The target was a bacterial SCP2 domain-containing protein with this sequence: MATIKEVMESLPGIFKPGKAKGWNRVILFDLGGEEPSKWTLTIQDGAASVEEGETTKPRLIITGNSEHIVQMFTGEVPPMKLVNSRKVKMKGPMMDSIAFSGLWDIPKKG

The starting binder was a 122-residue nanobody: EVQLVESGGGLVQPGGSLRLSCAASGFTVSDVFMAWYRQAPGKGRELVAGIFRSGDTYYADSVKGRFTISRDNAKNTLYLQMNSLRPEDTAVYYCAASVRDRYNGRKVRPYWGQGTLVTVSS

Co-folded model of the target and the binder:
Amino acid sequence: MATIKEVMESLPGIFKPGKAKGWNRVILFDLGGEEPSKWTLTIQDGAASVEEGETTKPRLIITGNSEHIVQMFTGEVPPMKLVNSRKVKMKGPMMDSIAFSGLWDIPKKG
Amino acid sequence: EVQLVESGGGLVQPGGSLRLSCAASGFTVSDVFMAWYRQAPGKGRELVAGIFRSGDTYYADSVKGRFTISRDNAKNTLYLQMNSLRPEDTAVYYCAASVRDRYNGRKVRPYWGQGTLVTVSS
């Protein structure tokens, strides 16, 4: 089973290549649950990178329990189900939240 | 320096098999998330398969049951075994890895190979 650290570090590799050119944003994952942690995701020049901790002022803040973030990015639970049930919340401009949601190649676990 | 070099592409008949290799340097393949992507002519690049450090694997629906991602730590190589190939599998296949940046070791970013062409046609 993938850990939150493994999932967060996989994000640059599941980011849709070249997607969001010209959309440069810093996103904070502020995670609770069984493995609380903070992660700074930087999207710049059509690429993603990730660092542990809050390293730059974010434009968008994603909150939730670490176990739910793992479920979302491993394809175990559809992202809209987690958002609609408020297990994953996005704080920031609505258009940035919508743009963010379209950036990922989430494989389906089956 | 991080490098990814794909090989094993070629021309194959429908129903055939190929094994792609991605030789890695500058990191250990079992320490990072790695994936295979493909890009068909006129289409965007799509994720085919991924493998986490834990060994958990993930597949696109279109290849599940036909393709197997694996790695060999002794050779520091990622593999994609492709069976029951179809014409729609024709694409350039790319290896990708999420690896710590050379200059900022706290930052993880993507690295890509240059790709290997797979053509499936009768």

Residues are numbered sequentially along each chain, without an antibody numbering scheme. Every structure and every effect on binding described here was predicted by computation, not measured.

The site centred on a largely helical stretch of the target, from K5 to I14. The binder's F33, in CDR1, lay against target S10, G13 and I14, and its F52, in CDR2, against A2, E6, V7, S10 and T74. CDR3 reached target E9 and P12 and ran alongside the strand carrying S49, V50 and E51. Binder L47 and Y58 met the target's C-terminal loop.

Each candidate was made from and compared with the best design so far, called the parent. All mutations were in the binder.

## Candidate 1: Y58R

Y58, in CDR2, rested on target P107. With arginine in its place, computed binding went up, and this candidate became the parent. R58 hydrogen-bonded to the backbone of target T74 and lay against T74, P107, K108 and K109, while binder K64 gained contact with target G110. A long side chain with a polar tip probably bridged T74 and the C-terminal loop better than a ring could.

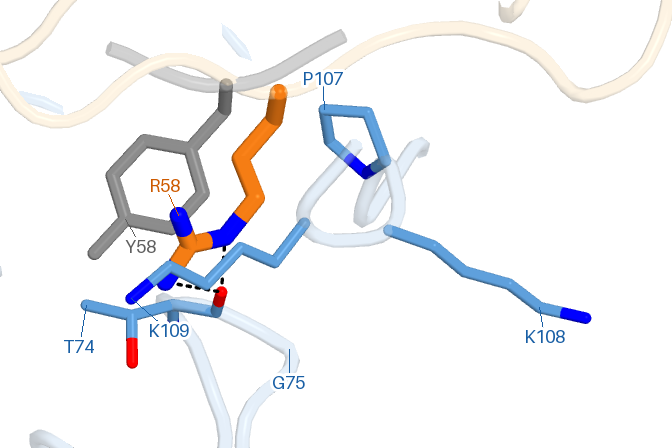
Y58R is shown with the old side chain in gray, the new one in orange, and target T74, G75, P107, K108 and K109 in blue. These views use one predicted model apiece and draw its polar contacts as dashes; a bond that most other predictions lack is treated as absent in the text.

## Candidate 2: T57K

The neighbouring T57, which only grazed target K109 and G110, became lysine. Predicted affinity held steady, and the parent was kept. K57 merely brushed target K108, K109 and G110, apparently too loosely for the like charges to matter.

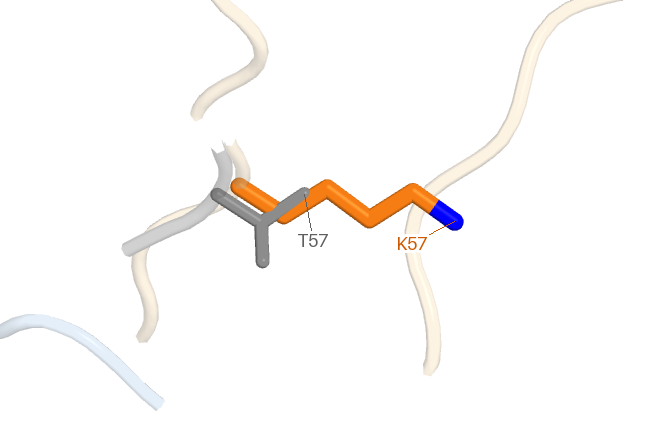
T57K is shown with no target residue near enough to draw.

## Candidate 3: V108E

Glutamate replaced V108 of CDR3, which sat against target E9 and V50 and shared a backbone hydrogen bond with V50. The modelled interface deteriorated severely, and the mutation was dropped. The binder could no longer be placed on the target with confidence. A likely cause was forcing a negative charge into a snug position beside the acidic E9.

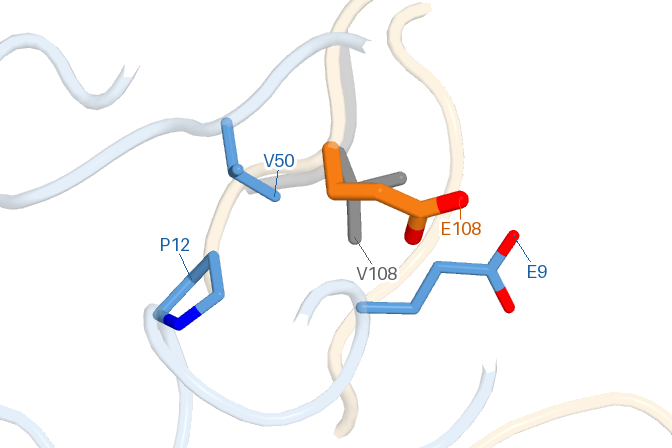
V108E is shown with target E9, P12 and V50.

## Candidate 4: Y59Q

Y59, in CDR2, made a backbone-to-backbone hydrogen bond with target K108. Changing it to glutamine left computed binding about level, so the parent stayed. Q59 only skimmed target P107, K108 and G110, and binder K64 lost its contact with G110. These contacts seemed to contribute little in this parent.

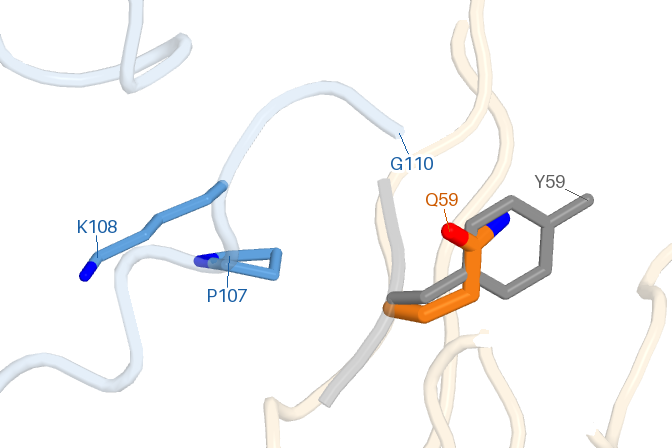
Y59Q appears beside target P107, K108 and G110.

## Candidate 5: R58E

This mutation reversed the charge of R58, which spanned target T74 and P107 to K109. The candidate was expected to bind about as well as the parent and was not adopted. E58 lacked the hydrogen bond to T74 but still touched T74, P107 and K109, forming a salt bridge with the last. One polar interaction may have replaced another, though contacts also shifted elsewhere. Positive charge was evidently not required here.

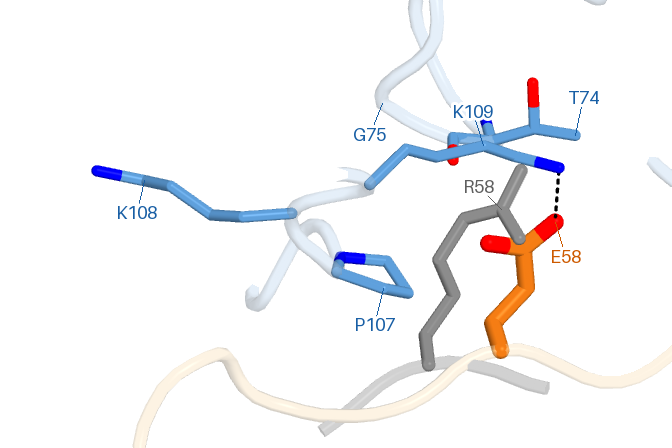
R58E is shown among target T74, G75, P107, K108 and K109.

## Candidate 6: K107F

K107, in CDR3, leaned on S49 of the target strand. When it became phenylalanine, predicted affinity fell sharply, and the lysine was retained. F107 lay against target S49 and E51, so lost contact was not the explanation. More plausibly, a bulky ring suited this polar, acidic surface poorly.

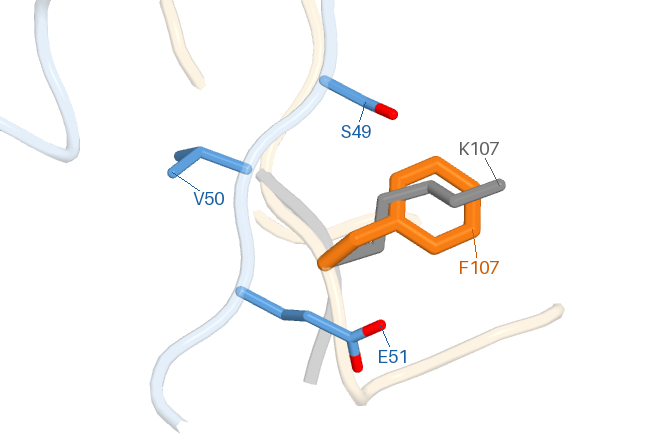
K107F is shown against target S49, V50 and E51.

## Candidate 7: R53P and K107R

Proline replaced R53 of CDR2, which in the parent formed a salt bridge with target E6, and arginine replaced K107, next to target S49. The pair was predicted to boost binding greatly, and both were carried forward.

P53 still touched E6, and binder F52 and S54 gained contacts with that residue. R107 stayed on S49 and added a salt bridge to target E51. Proline may have steadied CDR2, and arginine may have reached the acid more easily, but neither mutation was tried alone, so the credit could not be divided.

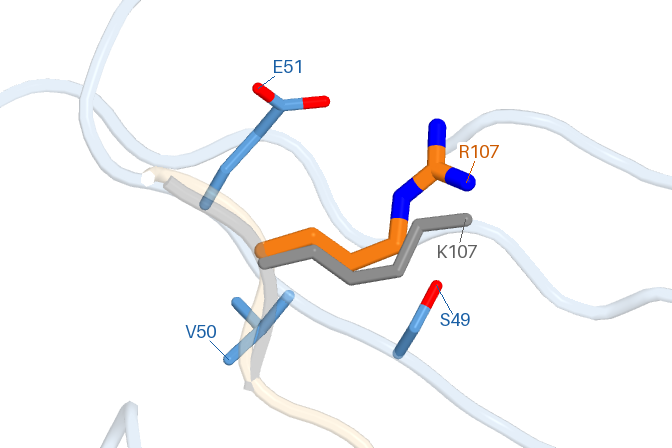
K107R is shown with target S49, V50 and E51.

## Candidate 8: S98K

S98, a small CDR3 residue hydrogen-bonded to the backbone of target G13, was changed to lysine. Computed binding went down steeply, and the parent stood. The binder took up a different pose, in which K98 formed a salt bridge with target E52. Lysine probably could not fit where serine had approached the helix so closely.

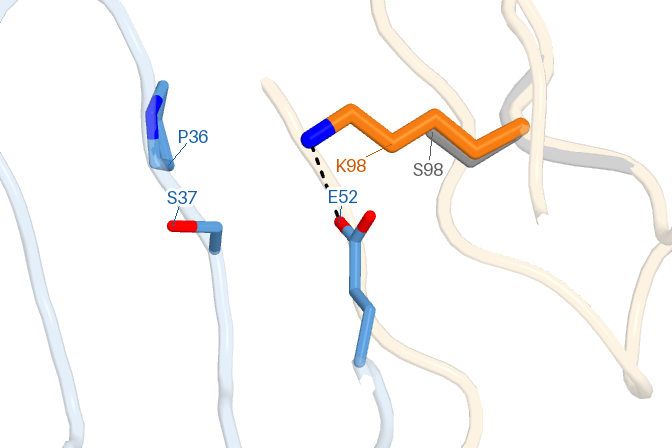
S98K is shown with target P36, S37 and E52, with the old binder laid onto the new pose.

## Candidate 9: R107T

R107, which touched target S49 and paired with E51, was shortened to threonine. The modelled interface was about as good as before, and arginine stayed. T107 hydrogen-bonded to E51, suggesting that a small, neutral polar group could stand in for the salt bridge.

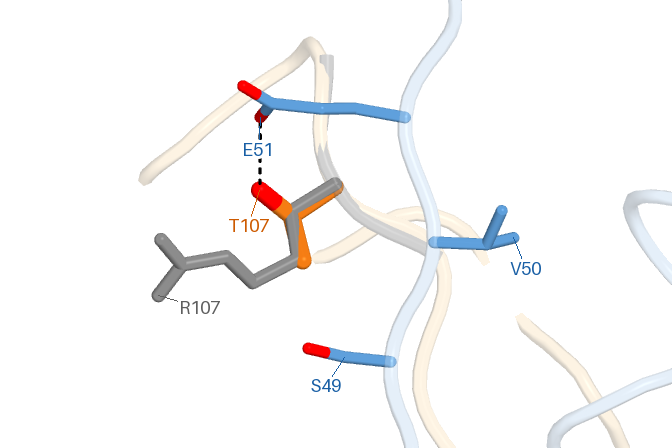
R107T appears next to target S49, V50 and E51.

## Candidate 10: R107Y

Tyrosine was next substituted for R107, over target S49 and E51. This candidate was expected to be a much weaker binder and was set aside. Y107 touched both residues but made neither a salt bridge nor a hydrogen bond. Since threonine had been tolerated and phenylalanine had not, the aromatic ring was a likelier culprit than the missing charge.

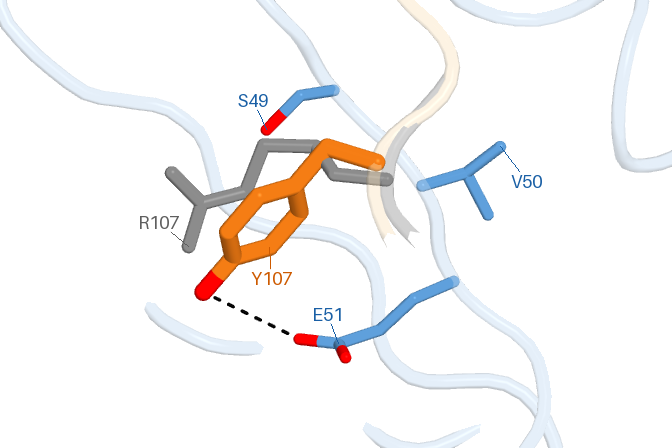
R107Y is shown alongside target S49, V50 and E51.

## Candidate 11: R58F

In this parent, R58 bonded to the backbone of target T74, formed a salt bridge with E76 and lay along P107 to K109. Phenylalanine there was predicted to diminish binding and was not kept. F58 touched only P107, and binder Y59 and K64 lost their hydrogen bonds to the target's C-terminal loop. Like the original tyrosine, it seemed unable to link that loop with T74.

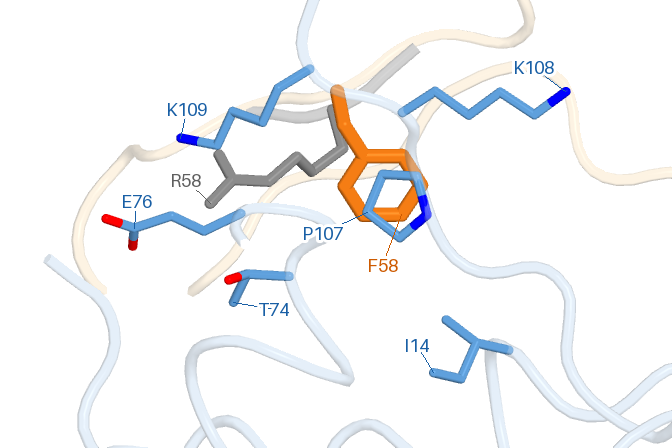
R58F is shown with target I14, T74, E76, P107, K108 and K109.

## Candidate 12: R100Y and R106Y

Two CDR3 arginines became tyrosines. R100 had formed a salt bridge with target E9, close to the like charge of K5, and R106 had hydrogen-bonded to the backbone of target E52. Predicted affinity fell, and both arginines were retained. Y100 hydrogen-bonded to K5 and E9, whereas Y106 scarcely reached the target strand. Removing positive charge near acidic residues may have been the cost, but either mutation could have been responsible.

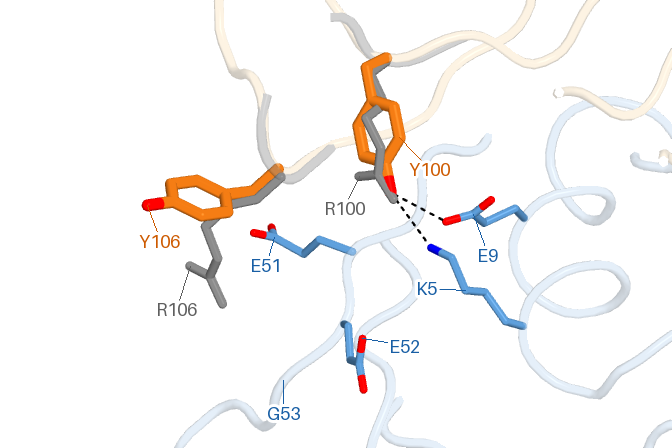
R100Y and R106Y are shown with target K5, E9, E51, E52 and G53.

## Candidate 13: P53H and R58W

Histidine replaced P53, which rested on target E6, and tryptophan replaced R58, which linked target T74, E76 and the C-terminal loop. The modelled interface deteriorated markedly, and neither was kept. H53 still touched E6, but binder F52 and S54 lost their contacts with it. W58 lay on target I14 and P107 without arginine's polar bonds. This matched the other rings at position 58, although losing the proline may also have mattered.

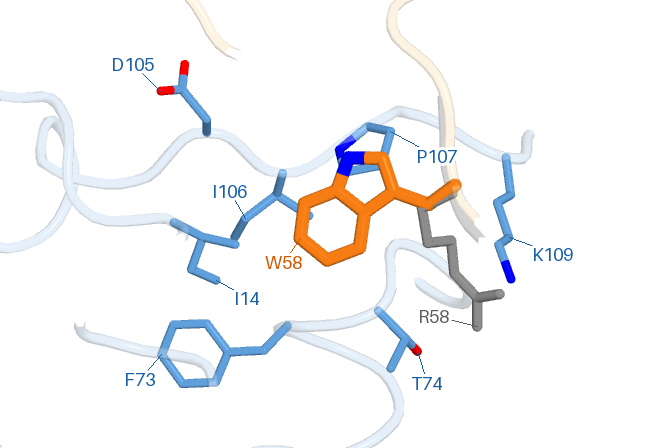
R58W is shown among target residues including I14, T74, D105, P107 and K109.

## Candidate 14: F52S and P53D

F52, which covered target A2, E6, V7 and S10, became serine, while P53, beside E6, became aspartate. Computed binding went down by a wide margin, leaving the parent in place. S52 hardly reached E6, and binder D53 and D56 both sat close to its negative charge. Lost packing and charge repulsion were both plausible causes, and their shares could not be separated.

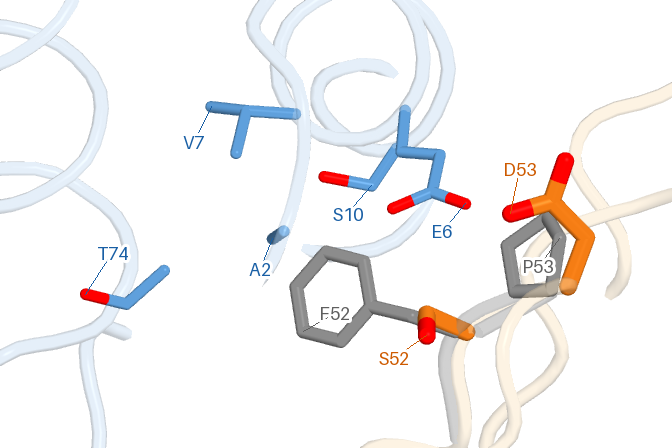
F52S and P53D are shown with target A2, E6, V7, S10 and T74.

## Candidate 15: R58K

Lysine replaced R58, preserving the positive charge that had paired with target E76 beside T74. The candidate was expected to be a weaker binder, so arginine remained. K58 touched target T74 and P107 but made neither the backbone hydrogen bond nor the salt bridge. Taken with the tolerated glutamate, this suggested that actually forming a polar bond mattered more than the sign of the charge.

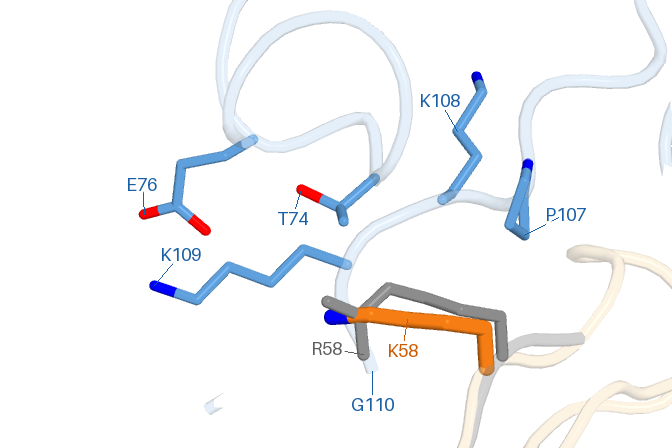
R58K is shown with target T74, E76 and P107 to G110.

## Candidate 16: V99A

V99, in CDR3, had no persistent contact with the target and was trimmed to alanine. Predicted affinity rose, and this candidate became the parent. A99 made no lasting contact either, and binder S54 lost a hydrogen bond to target E6, so the contacts did not explain the gain. An indirect effect on the shape of CDR3 was one possibility.

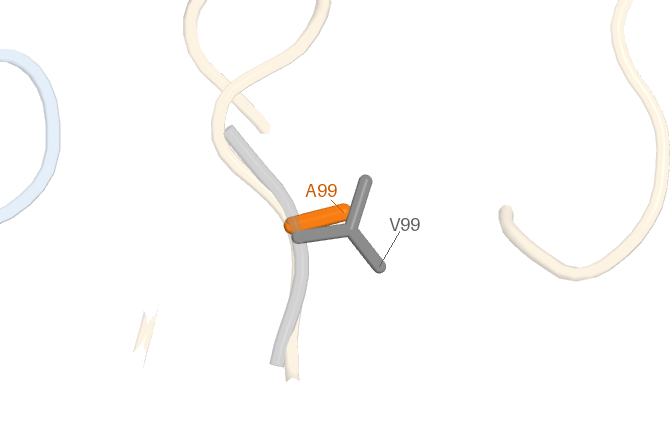
V99A is shown with no target residue close enough to include.

## Candidate 17: S54N

S54, in CDR2, lightly brushed target M1, A2 and E6. With asparagine there, computed binding was essentially unchanged, and serine was kept. N54 hydrogen-bonded to the backbone of M1, but binder F52 and D56 lost contacts with target A2. The gain and the losses may have cancelled.

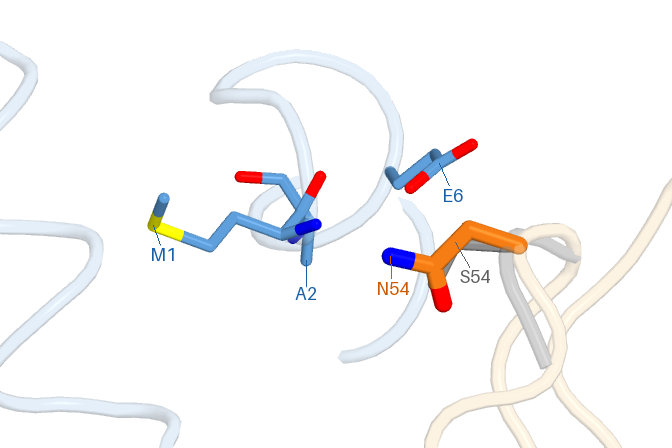
S54N appears beside target M1, A2 and E6.

## What the predictions favored

The best design was candidate 16, which carried R53P, Y58R, V99A and K107R and was expected to be a much stronger binder than the start.

Its sequence was: EVQLVESGGGLVQPGGSLRLSCAASGFTVSDVFMAWYRQAPGKGRELVAGIFPSGDTRYADSVKGRFTISRDNAKNTLYLQMNSLRPEDTAVYYCAASARDRYNGRRVRPYWGQGTLVTVSS

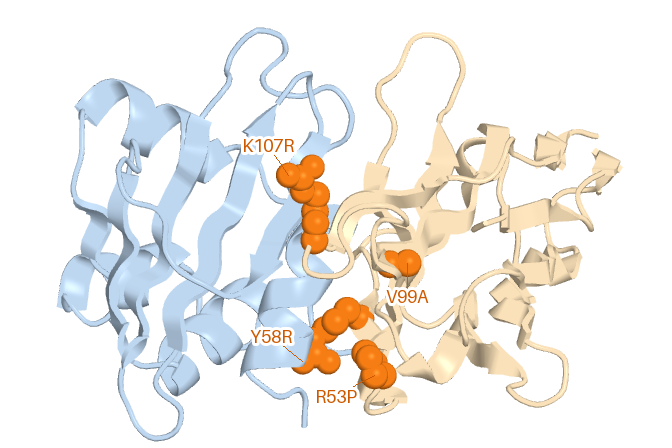
The final complex is shown with the target in pale blue, the binder in pale orange and the side chains that differ from the start as orange spheres.

Along the target's N-terminal helix, the predictions favored close packing. Binder F33 and F52 supplied aromatic surfaces, although F33 was never varied and F52 changed only in a pair. The small S98 and the nonpolar V108, which also paired with the target strand, appeared especially sensitive: lysine at the first or glutamate at the second sharply lowered predicted affinity.

Around this core, the predictions favored polar side chains that reached a partner. Arginine or glutamate at binder position 58 linked target T74 to the C-terminal loop, and arginine or threonine at binder position 107 suited target S49 and E51. Binder R100 and R106 were preferred to a pair of tyrosines near target E9 and E51. Alanine was favored over valine at position 99, while proline at 53 had support only in combination.

The choices to avoid were aromatic rings at binder positions 58 and 107, lysine at 58, large or charged groups in the close-fitting positions 98 and 108, and probably a small residue at 52 or an acid facing target E6.